Antibody variants against a transposase IS200-like domain-containing protein

The starting design is an antibody Fv that sits across the N-terminal loop of its target, a bacterial transposase IS200-like domain-containing protein. All structures and binding outcomes here are computed, and none is measured.

Target: MTRPLRIEYPDAFYHVMTRGNARLPIFEDDSDREGFLALLGTVSDRFNFVFHSFILMGNHYHLLLETPDANLSAGMRHINGVYTQSFNRRHGRSGHVFQGRYKAILVDAEL

Starting design: VH: QITLKESGPTLVKPTQTLTLTCTFSGFSSSDARVIVSWIRQPPGKALEWLASILWSDRKNYNPSLKSRLTVTKDTSKNQVVLTMTNMDPVDTATYYCARLDEQGFDYWGQGTLVTVSS VL: DIQMTQSPSSLSTSVGDRVTITCRASQDIDDSLAWYQQKPGKAPKLLIYDADNLASGVASRFSGSGSGTDFTFTISSLQPEDVATYFCQQSKIMPFTFGQGTKLEIK

A model of the two together, with the target as the first chain:
Amino acid sequence: MTRPLRIEYPDAFYHVMTRGNARLPIFEDDSDREGFLALLGTVSDRFNFVFHSFILMGNHYHLLLETPDANLSAGMRHINGVYTQSFNRRHGRSGHVFQGRYKAILVDAEL
Amino acid sequence: QITLKESGPTLVKPTQTLTLTCTFSGFSSSDARVIVSWIRQPPGKALEWLASILWSDRKNYNPSLKSRLTVTKDTSKNQVVLTMTNMDPVDTATYYCARLDEQGFDYWGQGTLVTVSS
Amino acid sequence: DIQMTQSPSSLSTSVGDRVTITCRASQDIDDSLAWYQQKPGKAPKLLIYDADNLASGVASRFSGSGSGTDFTFTISSLQPEDVATYFCQQSKIMPFTFGQGTKLEIK
């Protein structure tokens, strides 16, 4: 068993990764990427997330973030749910964009 | 081969400070996939989580007791130490050291009963 | 803090019977719920994690289900060695919190 811990507490730092379903792209163009980044701004305001870095690949993304309010799952549900709805609307699709739940690894703030 | 064991006094007077040591083997408190924790159980009552210490030395305490608790670790000795101040008879409980991993608290010490009485 | 409410508080039944214990969380904990068995004088033993996964070495007659706030623990056919107290625990957010327990006995 090598799965990372999935626990929440105030000011936890995470490396988060989410992957596209069936190896399909989750970002098909720069508008998708721009929309995702705007969504991170919304989540920062609503959930008090602090995003330190991000990498947007074709079929997955990585985030380095911290959660002052101990609400990782709530914020991530918002990110992935809203993005899925937006992606499907823009591209005339339905169903799951992401393969399962996000993965998160607790990391040391000092790195 | 993973083991944890609690050590310290079994009888404490009211107002005294309790210090318990967890000595473990088979894993490191530097491993980011595990968290060493203290959990207590008053006789016949529910388990109560007290504190955890992460690989990064981040400490998390039960808010209801945080003013009385301190947890520290010594990774080279495979030890985690709990200190609880101003003990009271209601603090009489079995105190457990346990390891949290991806499956939950899957490794526990045998526990040590601490009685608080005059 | 997330309150964990367990039902029933005690249960007496016969060998071979199906046993069902429920646990309710005061707020949504996804599937982050564990079930433990505790025999007198012993530390708890983890049986189920993430609501429905068997822990290593645990007999298949034990199972769990649920998500969100309502969870169920089942022993499909009670054995004599299953006499114990059973606890649920939410593992999503610190402080971790436990149910008050269900004492299981054989008639």

Numbering is sequential along each chain. Heavy-chain Ile35 rests on target Leu5, heavy-chain Leu54 on target Tyr9, and light-chain Phe96 on target Ile7. Light-chain aspartates pair with target Arg3, Arg6 and Arg101. This design is the first running best.

What do light-chain Lys92→Asn and Met94→Asn do?

Prediction: Binding is much weaker, with no reliable pose. Both original residues make backbone hydrogen bonds to target Glu8, while the lysine reaches target Ser73 and the methionine covers target Tyr9. Asparagine may be too short and polar to replace them.

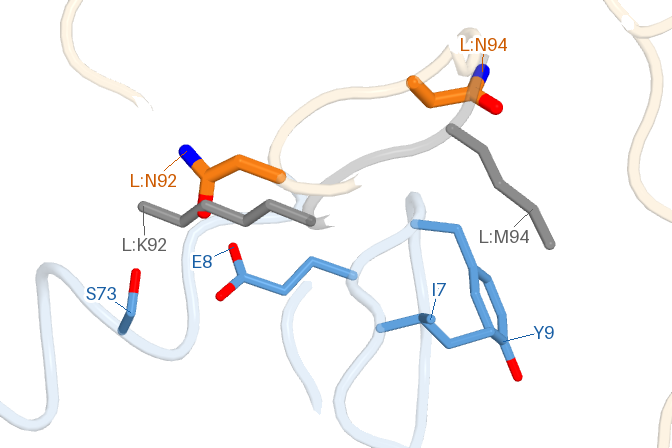
Light-chain Lys92→Asn and Met94→Asn overlaid on the earlier pose near target Glu8, Tyr9 and Ser73, with old side chains gray, new ones orange and target residues blue. The close-ups each come from a single predicted structure, whose polar contacts are dashed; the text follows the consensus of the predictions, so the two can differ.

What if light-chain Lys92→Asn comes with Tyr49→Asn instead?

Prediction: The pair greatly impairs binding and leaves the pose uncertain. The framework tyrosine has no steady target contact, so suspicion falls on losing the lysine, though neither mutation is tested alone.

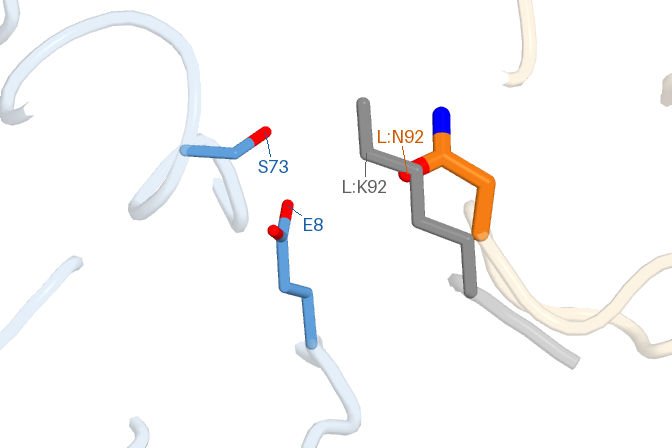
Light-chain Lys92→Asn overlaid on the earlier pose near target Glu8 and Ser73.

How do heavy-chain Arg58→Tyr and Asn60→Ile fare?

Prediction: Binding is far weaker, and no dependable pose emerges. Both original residues lie against target Tyr9, and the arginine hydrogen-bonds to the backbone of target Pro10. More hydrophobic replacements may not preserve that arrangement.

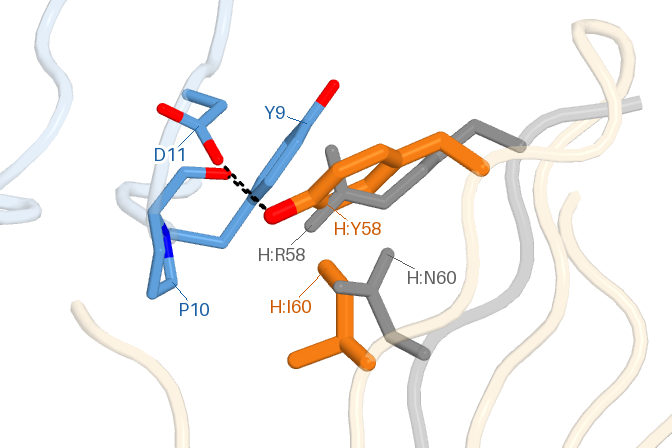
Heavy-chain Arg58→Tyr and Asn60→Ile beside target Tyr9, Pro10 and Asp11.

What follows from light-chain Asp31→Glu and Lys92→Ile?

Prediction: Binding weakens sharply, and the pose is unresolved. Glutamate keeps the charge that pairs with target Arg6 but holds it farther out. The isoleucine side chain cannot hydrogen-bond to target Ser73. Either change could matter.

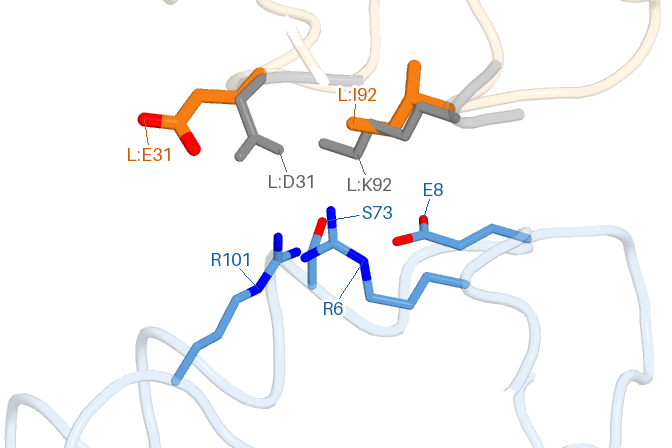
Light-chain Asp31→Glu and Lys92→Ile overlaid on the earlier pose near target Arg6, Glu8 and Ser73.

What about heavy-chain Leu100→Val with light-chain Ile93→Tyr?

Prediction: These greatly impair binding, leaving no trustworthy pose. Valine shortens a side chain that only grazes target Leu5, and tyrosine may crowd the spot where isoleucine meets target Glu8.

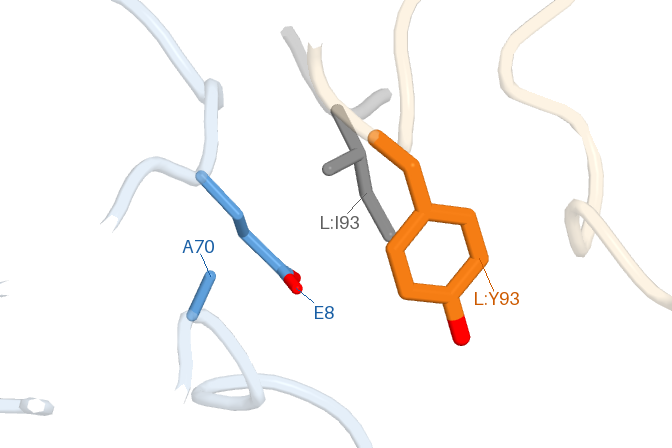
Light-chain Ile93→Tyr overlaid on the earlier pose near target Glu8 and Ala70.

How does heavy-chain Asp101→Tyr do alongside light-chain Ile93→Arg?

Prediction: Binding is stronger, and this variant becomes the running best. The arginine still lies against target Glu8, adding a salt bridge to it and a hydrogen bond to the backbone of target Ala70. The tyrosine hydrogen-bonds to target Thr2, whereas aspartate only brushed target Leu5. Heavy-chain Gln103 also gains a hydrogen bond to the backbone of target Arg6. Either mutation may be responsible.

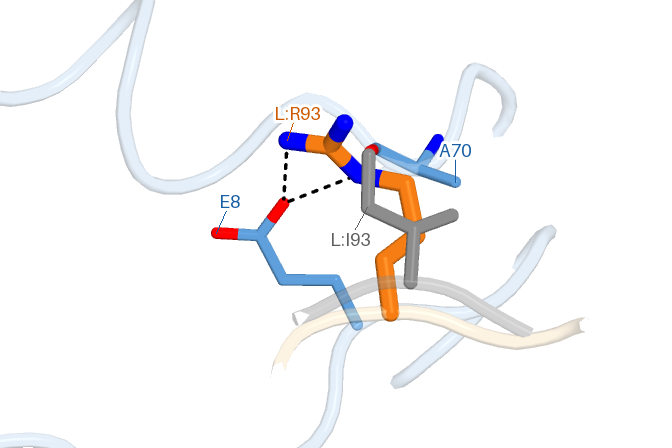
Light-chain Ile93→Arg beside target Glu8 and Ala70.

What happens with heavy-chain Ala32→Val and Asn60→Leu plus light-chain Lys92→Arg and Met94→Phe?

Prediction: Binding is much weaker. The new arginine pairs with target Glu8 but approaches target Arg6 and Arg101, which may repel it. Leucine and phenylalanine both meet target Tyr9, yet heavy-chain Arg58 loses its hold on that ring. The valine makes only faint contact.

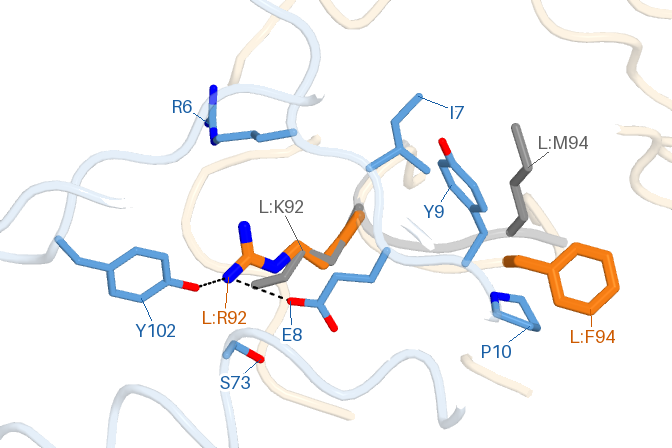
Light-chain Lys92→Arg and Met94→Phe beside target Arg6, Glu8, Tyr9 and Tyr102.

And heavy-chain Gln103→Leu with light-chain Lys92→Arg?

Prediction: The combination severely impairs binding, and the pose is uncertain. A leucine side chain cannot hydrogen-bond to the backbone of target Arg6, and the bulkier arginine may fit poorly in the lysine's place.

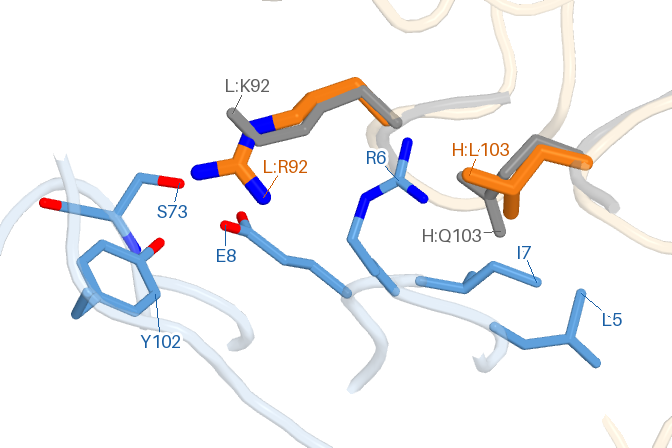
Heavy-chain Gln103→Leu and light-chain Lys92→Arg overlaid on the earlier pose near target Arg6, Glu8 and Ser73.

What comes of heavy-chain Ile35→Leu and Glu102→Ala?

Prediction: The pair improves binding and joins the running best. Alanine gives up glutamate's hydrogen bond to target Thr2 and settles against target Arg3. Leucine touches target Leu5 more lightly than isoleucine did and grazes target Ile7. These contacts do not readily explain the gain.

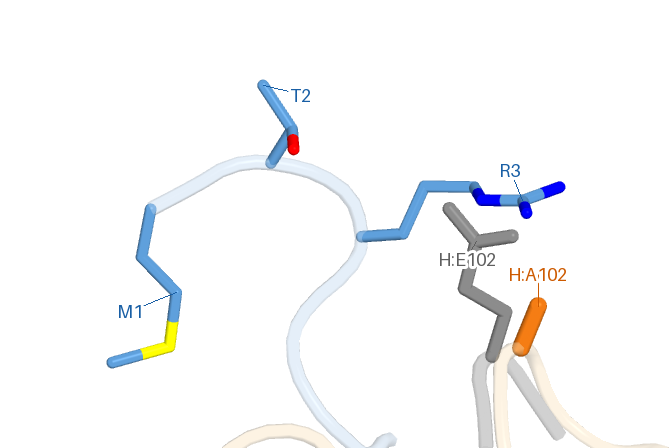
Heavy-chain Glu102→Ala beside target Met1, Thr2 and Arg3.

How do heavy-chain Arg33→His and Gln103→Tyr fare with light-chain Asp50→Ser and Arg93→Gln?

Prediction: Binding is far weaker. Target Arg6 loses its salt bridges to light-chain positions 50 and 31, a plausible cause. Glutamine hydrogen-bonds to target Glu8 without pairing charges, and histidine lets go of target Met1. The tyrosine's hydrogen bonds to the target backbone evidently do not compensate.

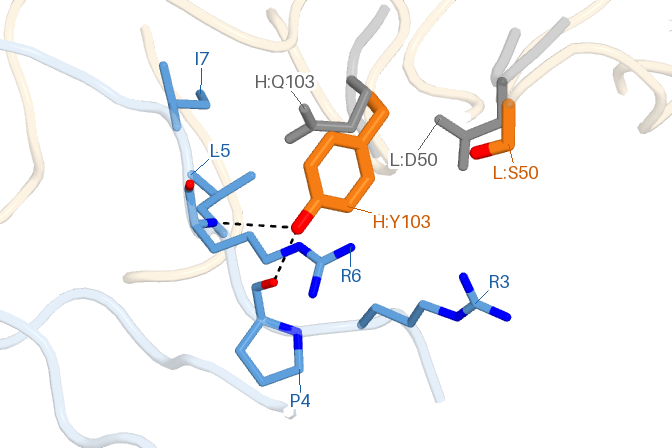
Heavy-chain Gln103→Tyr and light-chain Asp50→Ser beside target Arg3 through Ile7.

What is the effect of heavy-chain Leu100→Ile and light-chain Ser32→Asp?

Prediction: Binding is weaker. The aspartate forms a salt bridge with target Arg6, but light-chain Asp50 and heavy-chain Gln103 lose their contacts with that residue, so the added acid seems to displace existing partners. Isoleucine, like leucine, only skims target Leu5 and Ile7.

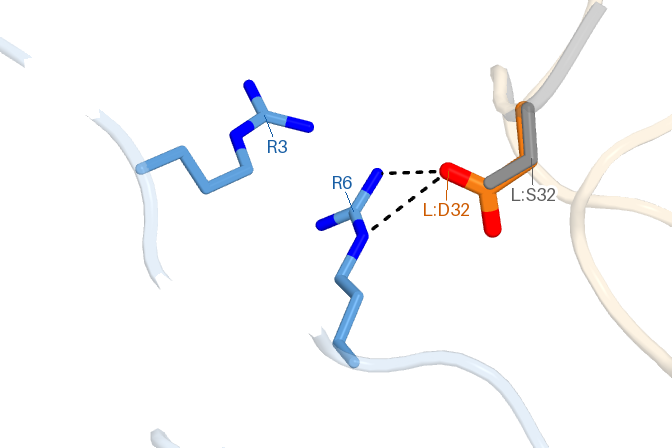
Light-chain Ser32→Asp beside target Arg3 and Arg6.

What about heavy-chain Arg33→Met, Val34→Phe, Leu100→Phe and Ala102→Asp?

Prediction: Together they greatly impair binding. Heavy-chain Phe100 presses against target Leu5 and Ile7, while Phe34 of the same chain hardly reaches the target. The methionine trades target Met1 for Pro4, and the aspartate trades target Arg3 for Thr2. Target Arg6 again loses light-chain Asp50 and heavy-chain Gln103, which may outweigh the added packing.

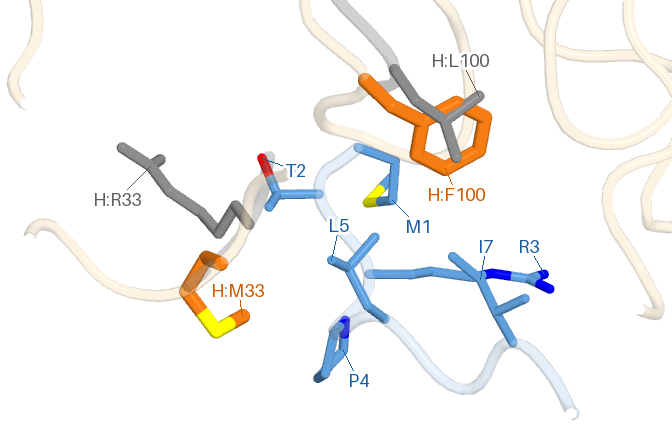
Heavy-chain Arg33→Met and Leu100→Phe beside target Met1, Pro4, Leu5 and Ile7.

Where do light-chain Arg93→Ser and Phe96→Tyr lead?

Prediction: Binding is much weaker, without a credible pose. Serine cannot form the salt bridge to target Glu8, and tyrosine may push a polar hydroxyl into the hydrophobic contact with target Ile7.

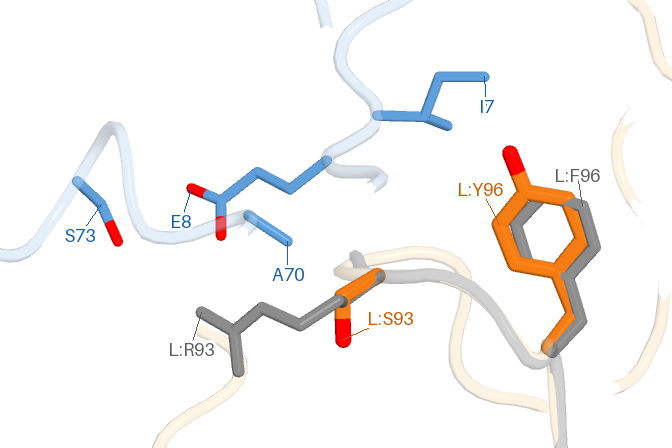
Light-chain Arg93→Ser and Phe96→Tyr overlaid on the earlier pose near target Ile7, Glu8 and Ala70.

What do light-chain Ser32→Asp, Tyr49→Asp, Lys92→Tyr and Met94→Lys do together?

Prediction: They impair binding severely and leave the pose unsettled. In the running best, light-chain Tyr49 hydrogen-bonds to target Arg3. This variant replaces it along with the partners of target Ser73 and Tyr9, so no single cause stands out.

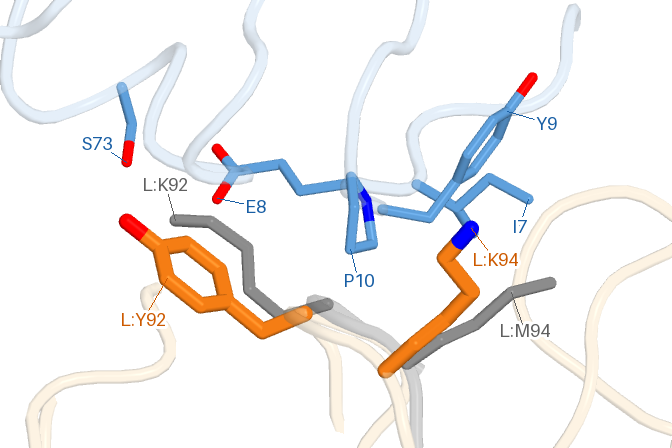
Light-chain Lys92→Tyr and Met94→Lys overlaid on the earlier pose near target Glu8, Tyr9 and Ser73.

How does heavy-chain Leu100→Phe fare with light-chain Asp31→Asn, Ser91→Ala and Arg93→Ile?

Prediction: Binding is stronger, making this the running best. Phenylalanine again lies against target Leu5 and Ile7, but now target Arg6 keeps light-chain Asp50 and heavy-chain Gln103. Hydrogen bonds from light-chain Asn31 and Ser32 replace its other salt bridge. Alanine touches the target as lightly as serine did, and the restored isoleucine meets target Glu8 without a salt bridge. Fuller hydrophobic packing with target Arg6 still held may explain the gain, though no mutation is isolated.

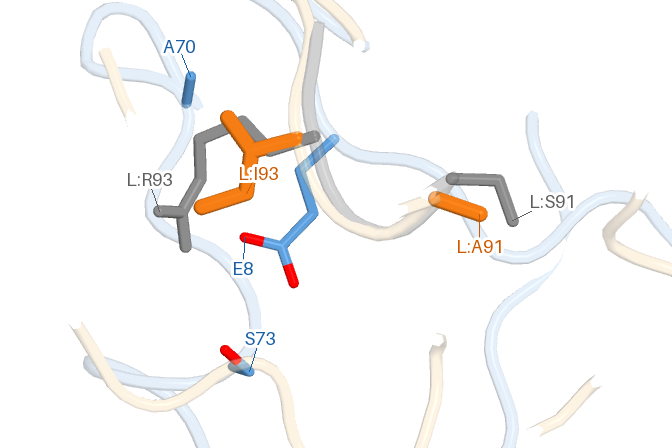
Light-chain Arg93→Ile and Ser91→Ala beside target Glu8, Ala70 and Ser73.

What results from heavy-chain Trp55→Arg and Phe100→Val?

Prediction: Binding weakens greatly. Tryptophan covers target Leu106 and Val107, whereas arginine merely brushes target Asp108. Valine scarcely reaches target Leu5 and Ile7, and heavy-chain contacts with target Met1 vanish. Lost hydrophobic packing at either site is a likely cause.

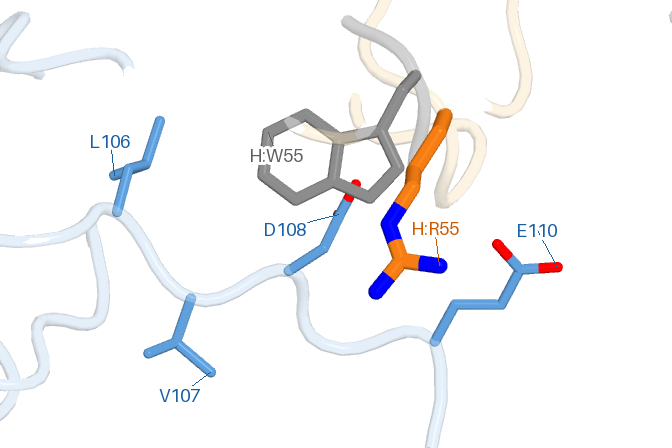
Heavy-chain Trp55→Arg beside target Leu106, Val107 and Asp108.

The best design overall carries heavy-chain Ile35→Leu, Leu100→Phe, Asp101→Tyr and Glu102→Ala, with light-chain Asp31→Asn and Ser91→Ala. Its predicted binding is far stronger than the starting design's, and its interface is modelled with confidence.

Final design: VH: QITLKESGPTLVKPTQTLTLTCTFSGFSSSDARVLVSWIRQPPGKALEWLASILWSDRKNYNPSLKSRLTVTKDTSKNQVVLTMTNMDPVDTATYYCARFYAQGFDYWGQGTLVTVSS VL: DIQMTQSPSSLSTSVGDRVTITCRASQDIDNSLAWYQQKPGKAPKLLIYDADNLASGVASRFSGSGSGTDFTFTISSLQPEDVATYFCQQAKIMPFTFGQGTKLEIK

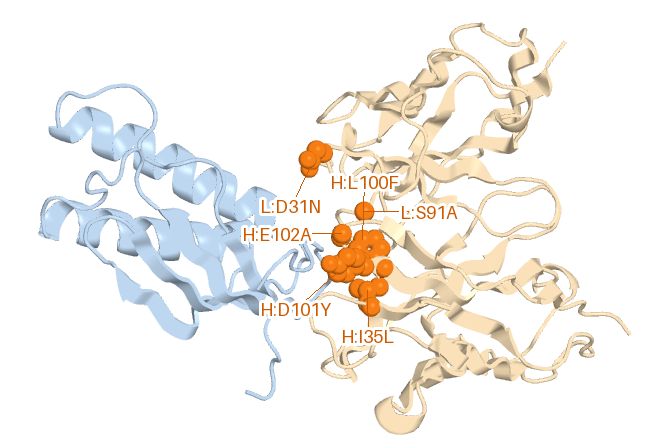
The final complex, with the target pale blue, the binder pale orange and side chains that differ from the start as orange spheres.

For this target, the predictions favor hydrophobic cover for target Leu5 and Ile7 from heavy-chain Leu35 and Phe100 and light-chain Phe96. They favor aromatic heavy-chain Trp55 against target Leu106 and Val107, and heavy-chain Tyr101 against target Arg3, with a small residue at heavy-chain 102. Target Arg6 appears best served by acidic light-chain Asp50 and neutral hydrogen-bonding partners: light-chain Asn31 and Ser32 and heavy-chain Gln103. Around target Glu8 and Tyr9, the predictions favor keeping light-chain Lys92 and Met94 and heavy-chain Arg58 and Asn60, with isoleucine or arginine at light-chain 93.

They disfavor replacing light-chain Lys92, removing aromatic packing, or disturbing the partners of target Arg6, even with an extra acid. Because every variant combines mutations, each single-position preference remains an inference.